Student: An exposed phenylalanine sits among the helices of this site, on the core-binding domain of Shigella phage Sf6 integrase.

The target reads: NSFSAIYKEWYDHKKQVWSVGYATELAKMFDDDILPIIGGLEIQDIEPMQLLEVIRRFEDRGAMERANKARRRCGEVFRYAI

The starting minibinder reads: MSFKEVSEAWNKLRKKSIRGFILAFVIFFEEYDKASKNGKVSDEEAQSLLFNALAEVLEEVEEEEAQ

Structure prediction before any mutation:
Amino acid sequence: NSFSAIYKEWYDHKKQVWSVGYATELAKMFDDDILPIIGGLEIQDIEPMQLLEVIRRFEDRGAMERANKARRRCGEVFRYAI
Amino acid sequence: MSFKEVSEAWNKLRKKSIRGFILAFVIFFEEYDKASKNGKVSDEEAQSLLFNALAEVLEEVEEEEAQ
């Protein structure tokens, strides 16, 4: 399944324990900055350089704290896919 | 070692174990997070983190196959 499909399953599962505001902000981060790069790829087709590109997208605009959050949450999605 | 060589090694892992391929991304992100606390991670450091994640996962995959 695509990263986007797995992310949506994970998100629907996790949002039950988050505030609406936090869940909405997290979804916006994925929609704006992560899914455009890897969301349409099957998990087995994602390459290391594409993951680095996701990280660099945040770092290059100075959003270091959001880069950390993106890495942690993407890691959770990957663990969910295992 | 270049990012191209990293990608080629990672593709070999993918063909061997999809589960291991995904786990290696988790490890890479966790190690990247630790490395980034002191500033932006260089391309050289990112390459090292990717190879270390690959090596760790290959060891685990080989243990699972032996069982």

How do they meet?

Tutor: The binder's second helix lies across that phenylalanine, target F78, and its other helices flank it. Every structure and outcome here is a model's prediction, with nothing measured. Each design is compared with the incumbent, the best so far.

Student: Tell me if F3E+R19K+D43Y+L50G compromises binding.

Tutor: Yes, predicted binding suffers. Binder E3 loses target M49 and L52, G50 loses target P48, and Y43 trades a salt bridge with target R56 for packing on M49 and E53. Lost hydrophobic cover may matter, but no swap is isolated.

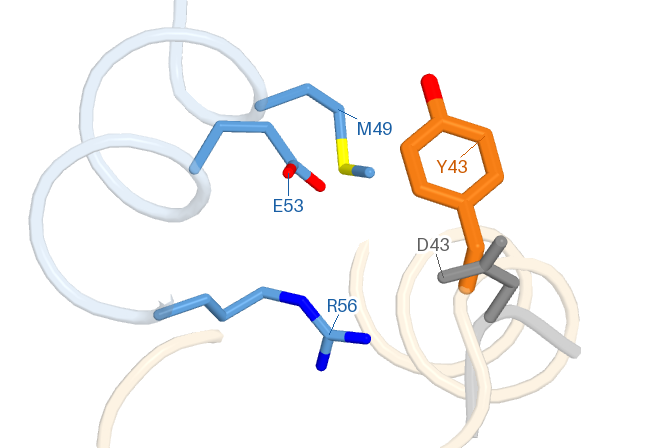
D43Y near target M49, E53 and R56, with the old side chain gray, the new one orange and the target's residues blue. Dashes in these pictures mark polar contacts in a single prediction; the text goes by what most predictions agree on, which may be fewer bonds.

Student: Is F21H likely to be harmful to binding?

Tutor: No, it is predicted to be neutral. Histidine rests on target Q44 as phenylalanine does, so a polar ring seems tolerable there. The incumbent stays.

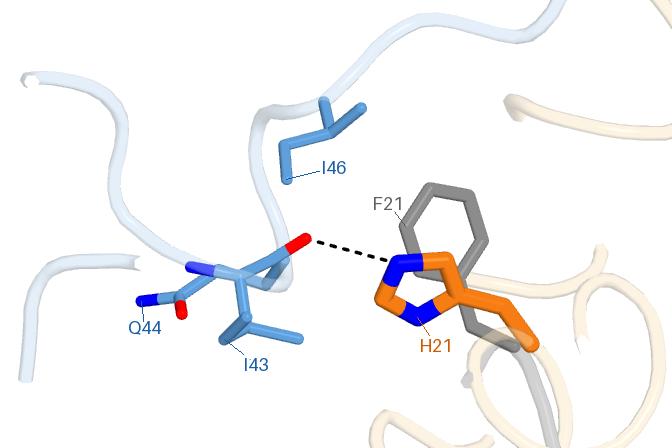
F21H with target I43, Q44 and I46.

Student: Does R19M+Y32R+D33K+D43P bind more tightly than the incumbent?

Tutor: No, predicted binding is far weaker, with no reliable placement. In the incumbent, binder D33 and D43 pair with target R71 and R56. Removing both acids while adding positive charges near those arginines could be the trouble.

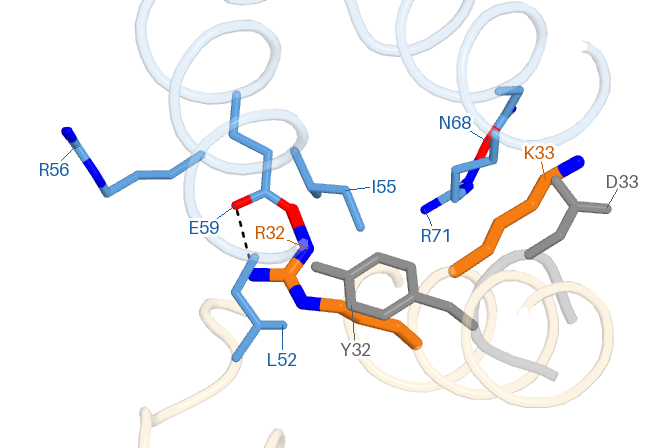
Y32R and D33K with target R56, E59 and R71.

Student: With L23P+D33E+S36A, does the binder hold on any differently?

Tutor: Yes, its modelled hold weakens. Binder P23 loses target I82 and may distort the second helix. E33 touches target R71 without the salt bridge, and A36 cannot hydrogen bond to it.

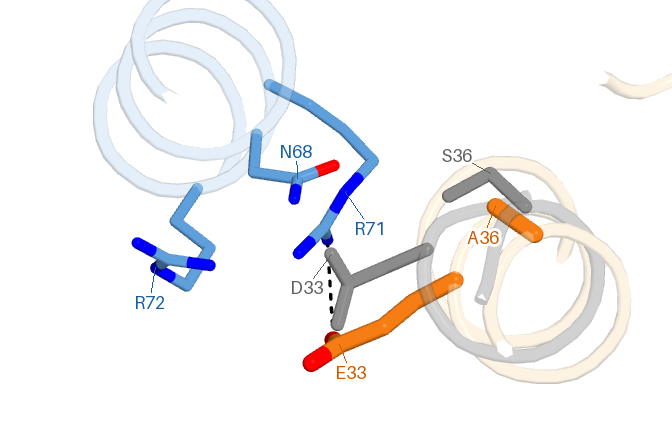
D33E and S36A with target N68, R71 and R72.

Student: Is binding preserved in W10I+R14S+D33W+S36Q?

Tutor: No, it is predicted to fall sharply, and no dependable complex emerges. The swaps replace binder W10 on target P48, R14 on target Q44 and D45, and D33 and S36 on target R71. Disturbing both ends of the site may be too much.

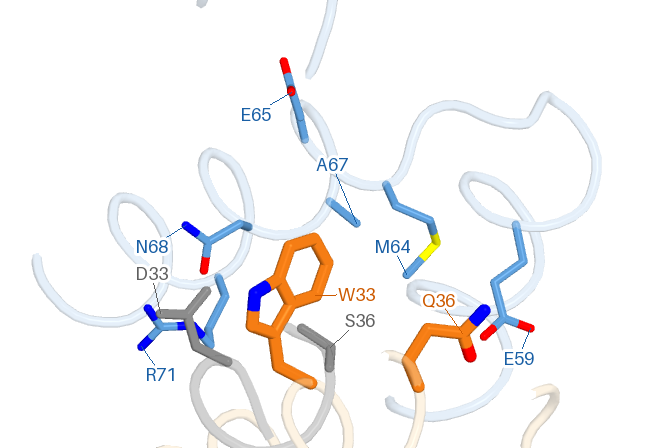
D33W and S36Q with target E59, N68 and R71.

Student: Tell me whether F3M+Y32H+D33E+L50A affects binding.

Tutor: It doesn't appear to in the prediction, so the incumbent stays. Binder M3 keeps target M49, while A50 only grazes target P48. H32 gives up hydrogen bonds to target R56 and E59 for one to R71, and E33 pairs with target R72. Gains may offset losses.

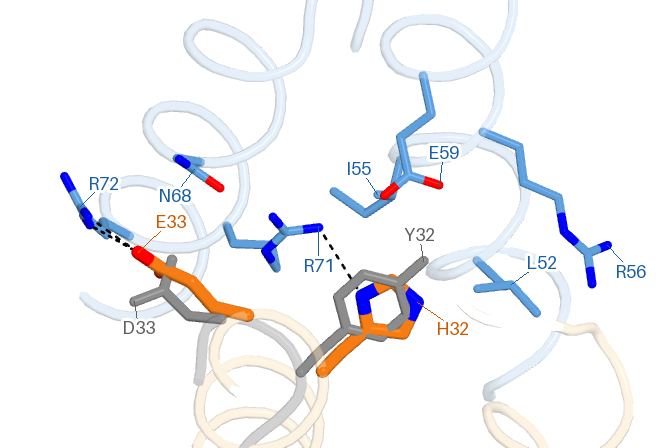
Y32H and D33E with target R56, E59, R71 and R72.

Student: Does R19L+F25L+E30S compromise binding?

Tutor: It doesn't; predicted binding strengthens, making this the incumbent. Binder L19 keeps target I82, a natural partner for leucine. L25 keeps only target F78, and S30 drops the salt bridge to target R79. Binder W10 gains a hydrogen bond to the backbone of target I46, perhaps helped by the room F25 vacates.

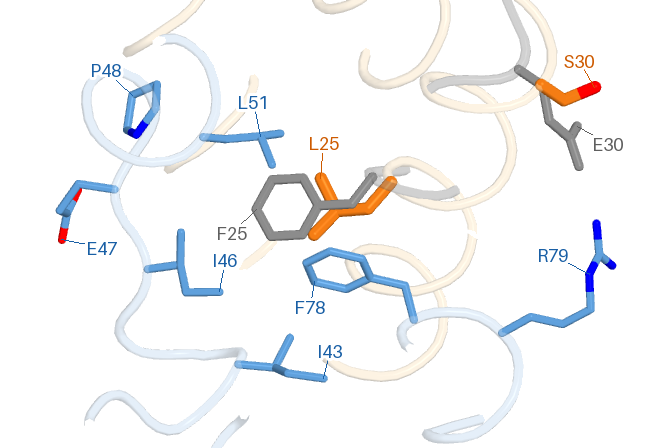
F25L and E30S with target I46, L51, F78 and R79.

Student: Is V26A likely to be harmful?

Tutor: Yes, the predicted harm is large. Binder V26 packs against target F78 and R79, whereas alanine reaches only R79. It probably leaves a hollow beside the ring.

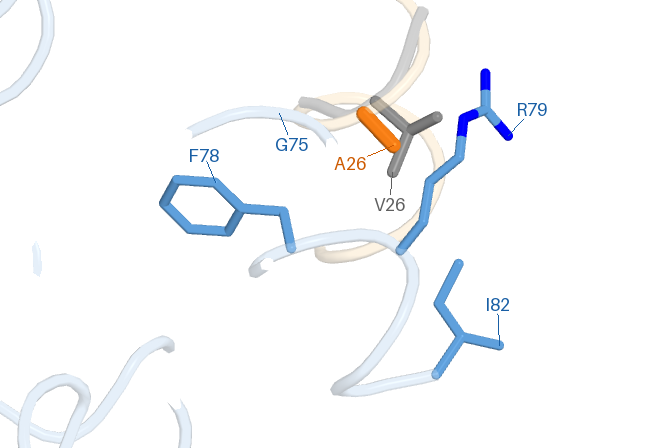
V26A with target F78 and R79.

Student: Does V6I+V26F+Y32F+D33K bind more tightly than the incumbent?

Tutor: No, modelled binding is far weaker, and the binder's placement is uncertain. Binder F26 may crowd target F78, F32 lacks the hydroxyl for target E59, and K33 puts a positive charge where aspartate pairs with target R71 and R72. Any could contribute.

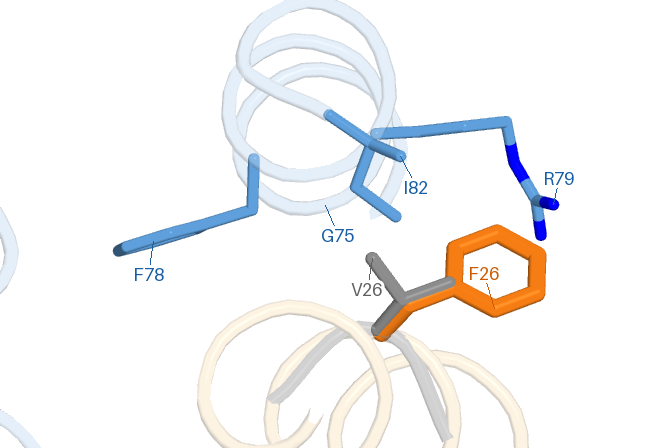
V26F, laid onto the earlier design's pose, with target G75, F78, R79 and I82.

Student: If we swap in S30E, does the hold change?

Tutor: Yes, the predicted hold loosens. Binder S30 has no lasting partner, and glutamate restores the salt bridge to target R79, so the contacts don't explain this well. It suggests that E30S contributes to the earlier gain.

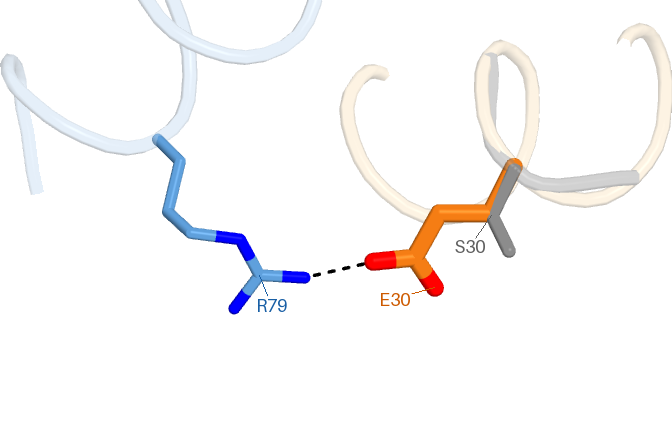
S30E with target R79.

Student: Is binding preserved in L25I?

Tutor: Preserved and improved, by prediction, and this becomes the incumbent. Binder I25 keeps target F78 and adds L51. The original phenylalanine touches both too, so isoleucine's shape probably matters beyond simply reaching them.

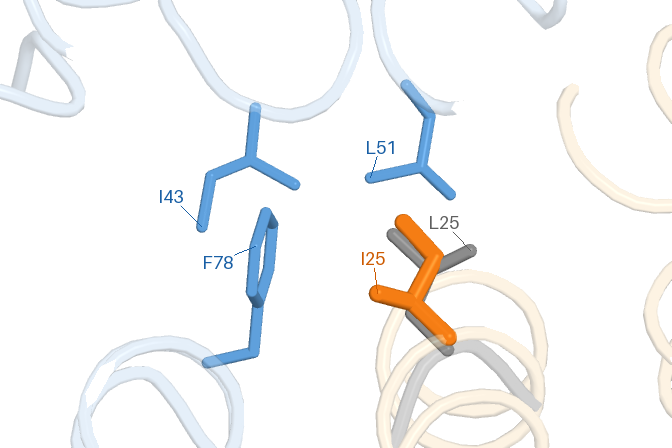
L25I with target I43, L51 and F78.

Student: Tell me whether F3M affects binding.

Tutor: Not noticeably, in the model. Methionine covers target P48, M49 and L52 just as phenylalanine does, so this patch seems not to need a ring. The incumbent stays.

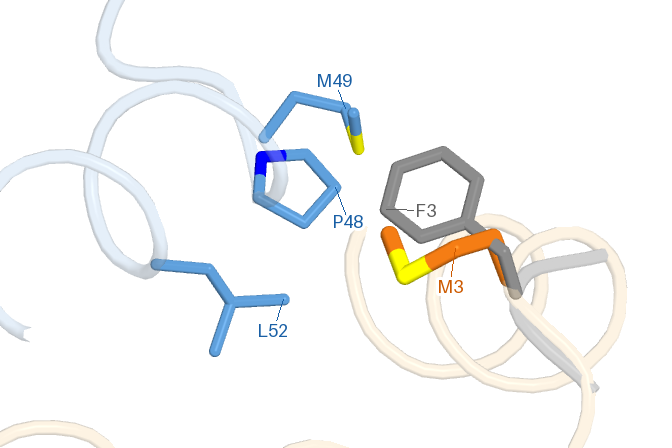
F3M with target P48, M49 and L52.

Student: Tell me if F3M+A9V+I22T+L23M compromises binding.

Tutor: No, computed binding strengthens, and all these swaps carry forward. Binder M23 packs against target I82, which leucine only brushes. T22 retains target I43 and I82, and V9 makes no lasting target contact. F3M is neutral alone, so the gain probably involves the others, though none is isolated.

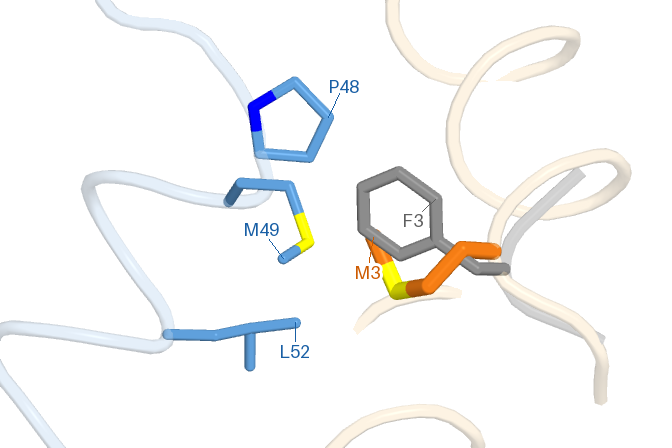
F3M with target P48, M49 and L52.

Student: Is L19I likely to hurt?

Tutor: No, the expected effect is neutral, and L19 stays. Binder I19 only skims target I82, against which leucine packs, so that contact seems forgiving.

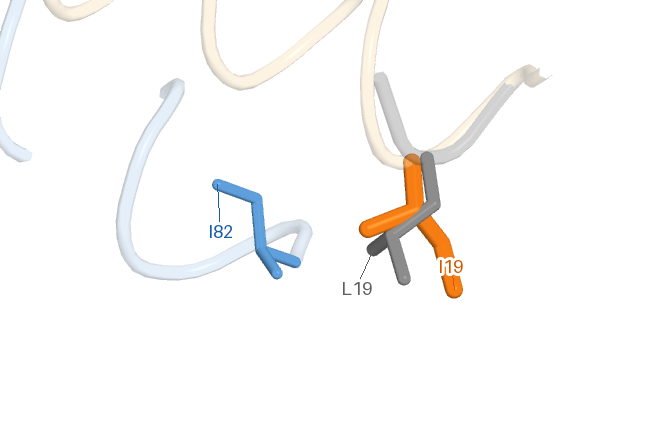
L19I with target I82.

Student: Does V6Y bind more tightly than the incumbent?

Tutor: No, predicted binding is much weaker. Binder V6 hardly meets target P48, while tyrosine packs on P48 and M49 and hydrogen bonds to the M49 backbone. But binder M3 loses target P48, M49 and L52, suggesting that the bulky ring displaces it.

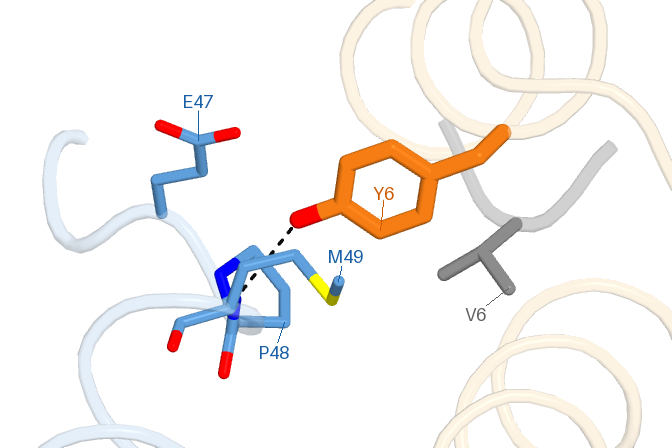
V6Y with target E47, P48 and M49.

Student: With S7K+I18V+I25A+L50Y, does the binder hold on differently?

Tutor: Yes, it loses much of its predicted hold. Binder A25 loses target L51, and Y50 shifts from target L52 to P48 and L51. Binder W10 also loses L51, and R14 its bonds to target I46 and E47. A smaller core residue and an intruding ring may together unsettle the first helix.

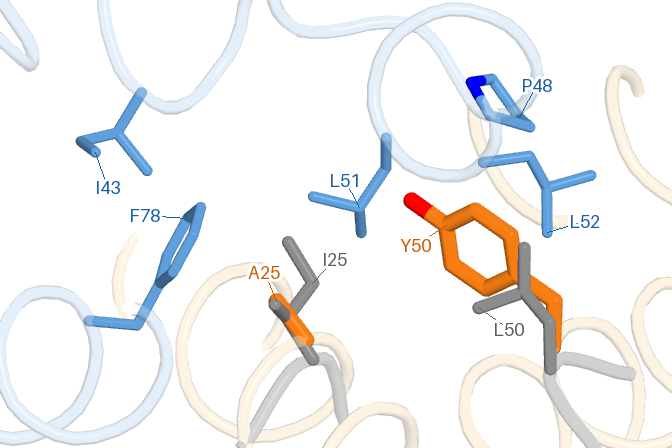
L50Y and I25A with target P48, L51, L52 and F78.

Student: Is binding preserved in I18L+L19P+F28L+F29Y?

Tutor: No, it is greatly reduced in the model. Binder L28 keeps target L51 and I55, but Y29 loses L51 and brings a hydroxyl into a largely nonpolar pocket. P19 slips from target I82 and may strain its helix. The blame can't be divided.

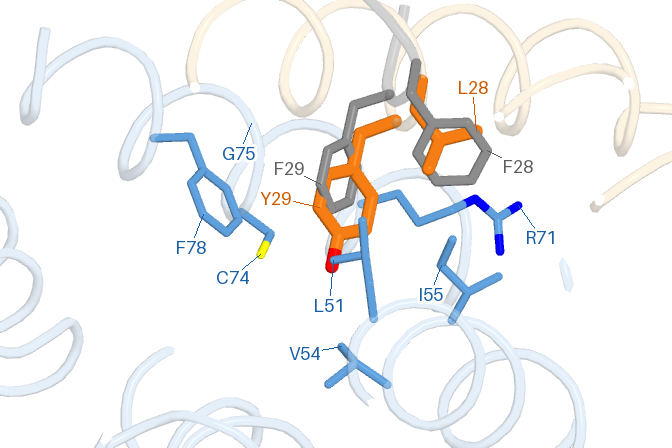
F29Y and F28L with target L51, I55, C74 and F78.

Student: Which design is best overall?

Tutor: The one carrying F3M+A9V+R19L+I22T+L23M+F25I+E30S. It is predicted to bind far better than the start, with a confidently modelled interface.

Its sequence is: MSMKEVSEVWNKLRKKSILGFTMAIVIFFSEYDKASKNGKVSDEEAQSLLFNALAEVLEEVEEEEAQ

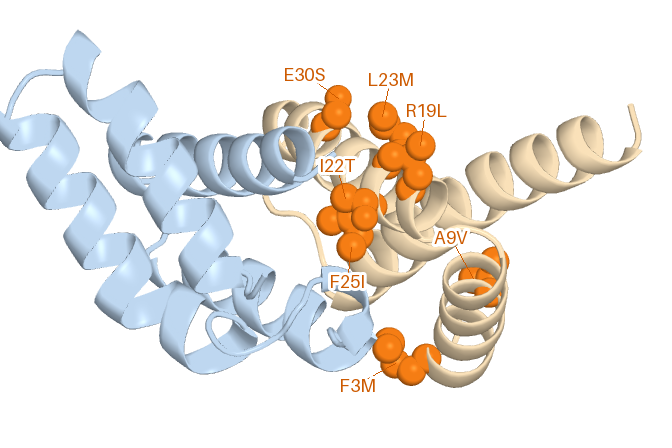
The final complex, with the target pale blue, the binder pale orange and side chains that differ from the start as orange spheres.

Student: So what does this target want from a binder?

Tutor: The predictions favor well-fitted hydrophobic side chains over target L51, I55 and F78. The clearest evidence is for isoleucine at binder 25 and valine at 26, with F28 and F29 alongside. Methionine or phenylalanine at binder 3 covers target P48, M49 and L52, while L19, T22 and M23 surround target I82.

Around that core, the best model keeps polar anchors, though none is tested alone. Binder W10 and R14 hydrogen bond to the target's backbone, Y32 to target E59 and S36 to target R71. Acids at binder 33 and 43 meet target R71, R72 and R56.

The predictions disfavor alanine at binder 26, tyrosine at 6 and glutamate at 30, despite its salt bridge. Less certainly, since they appear only in combinations, they argue against lysine at 33 and proline in the second helix.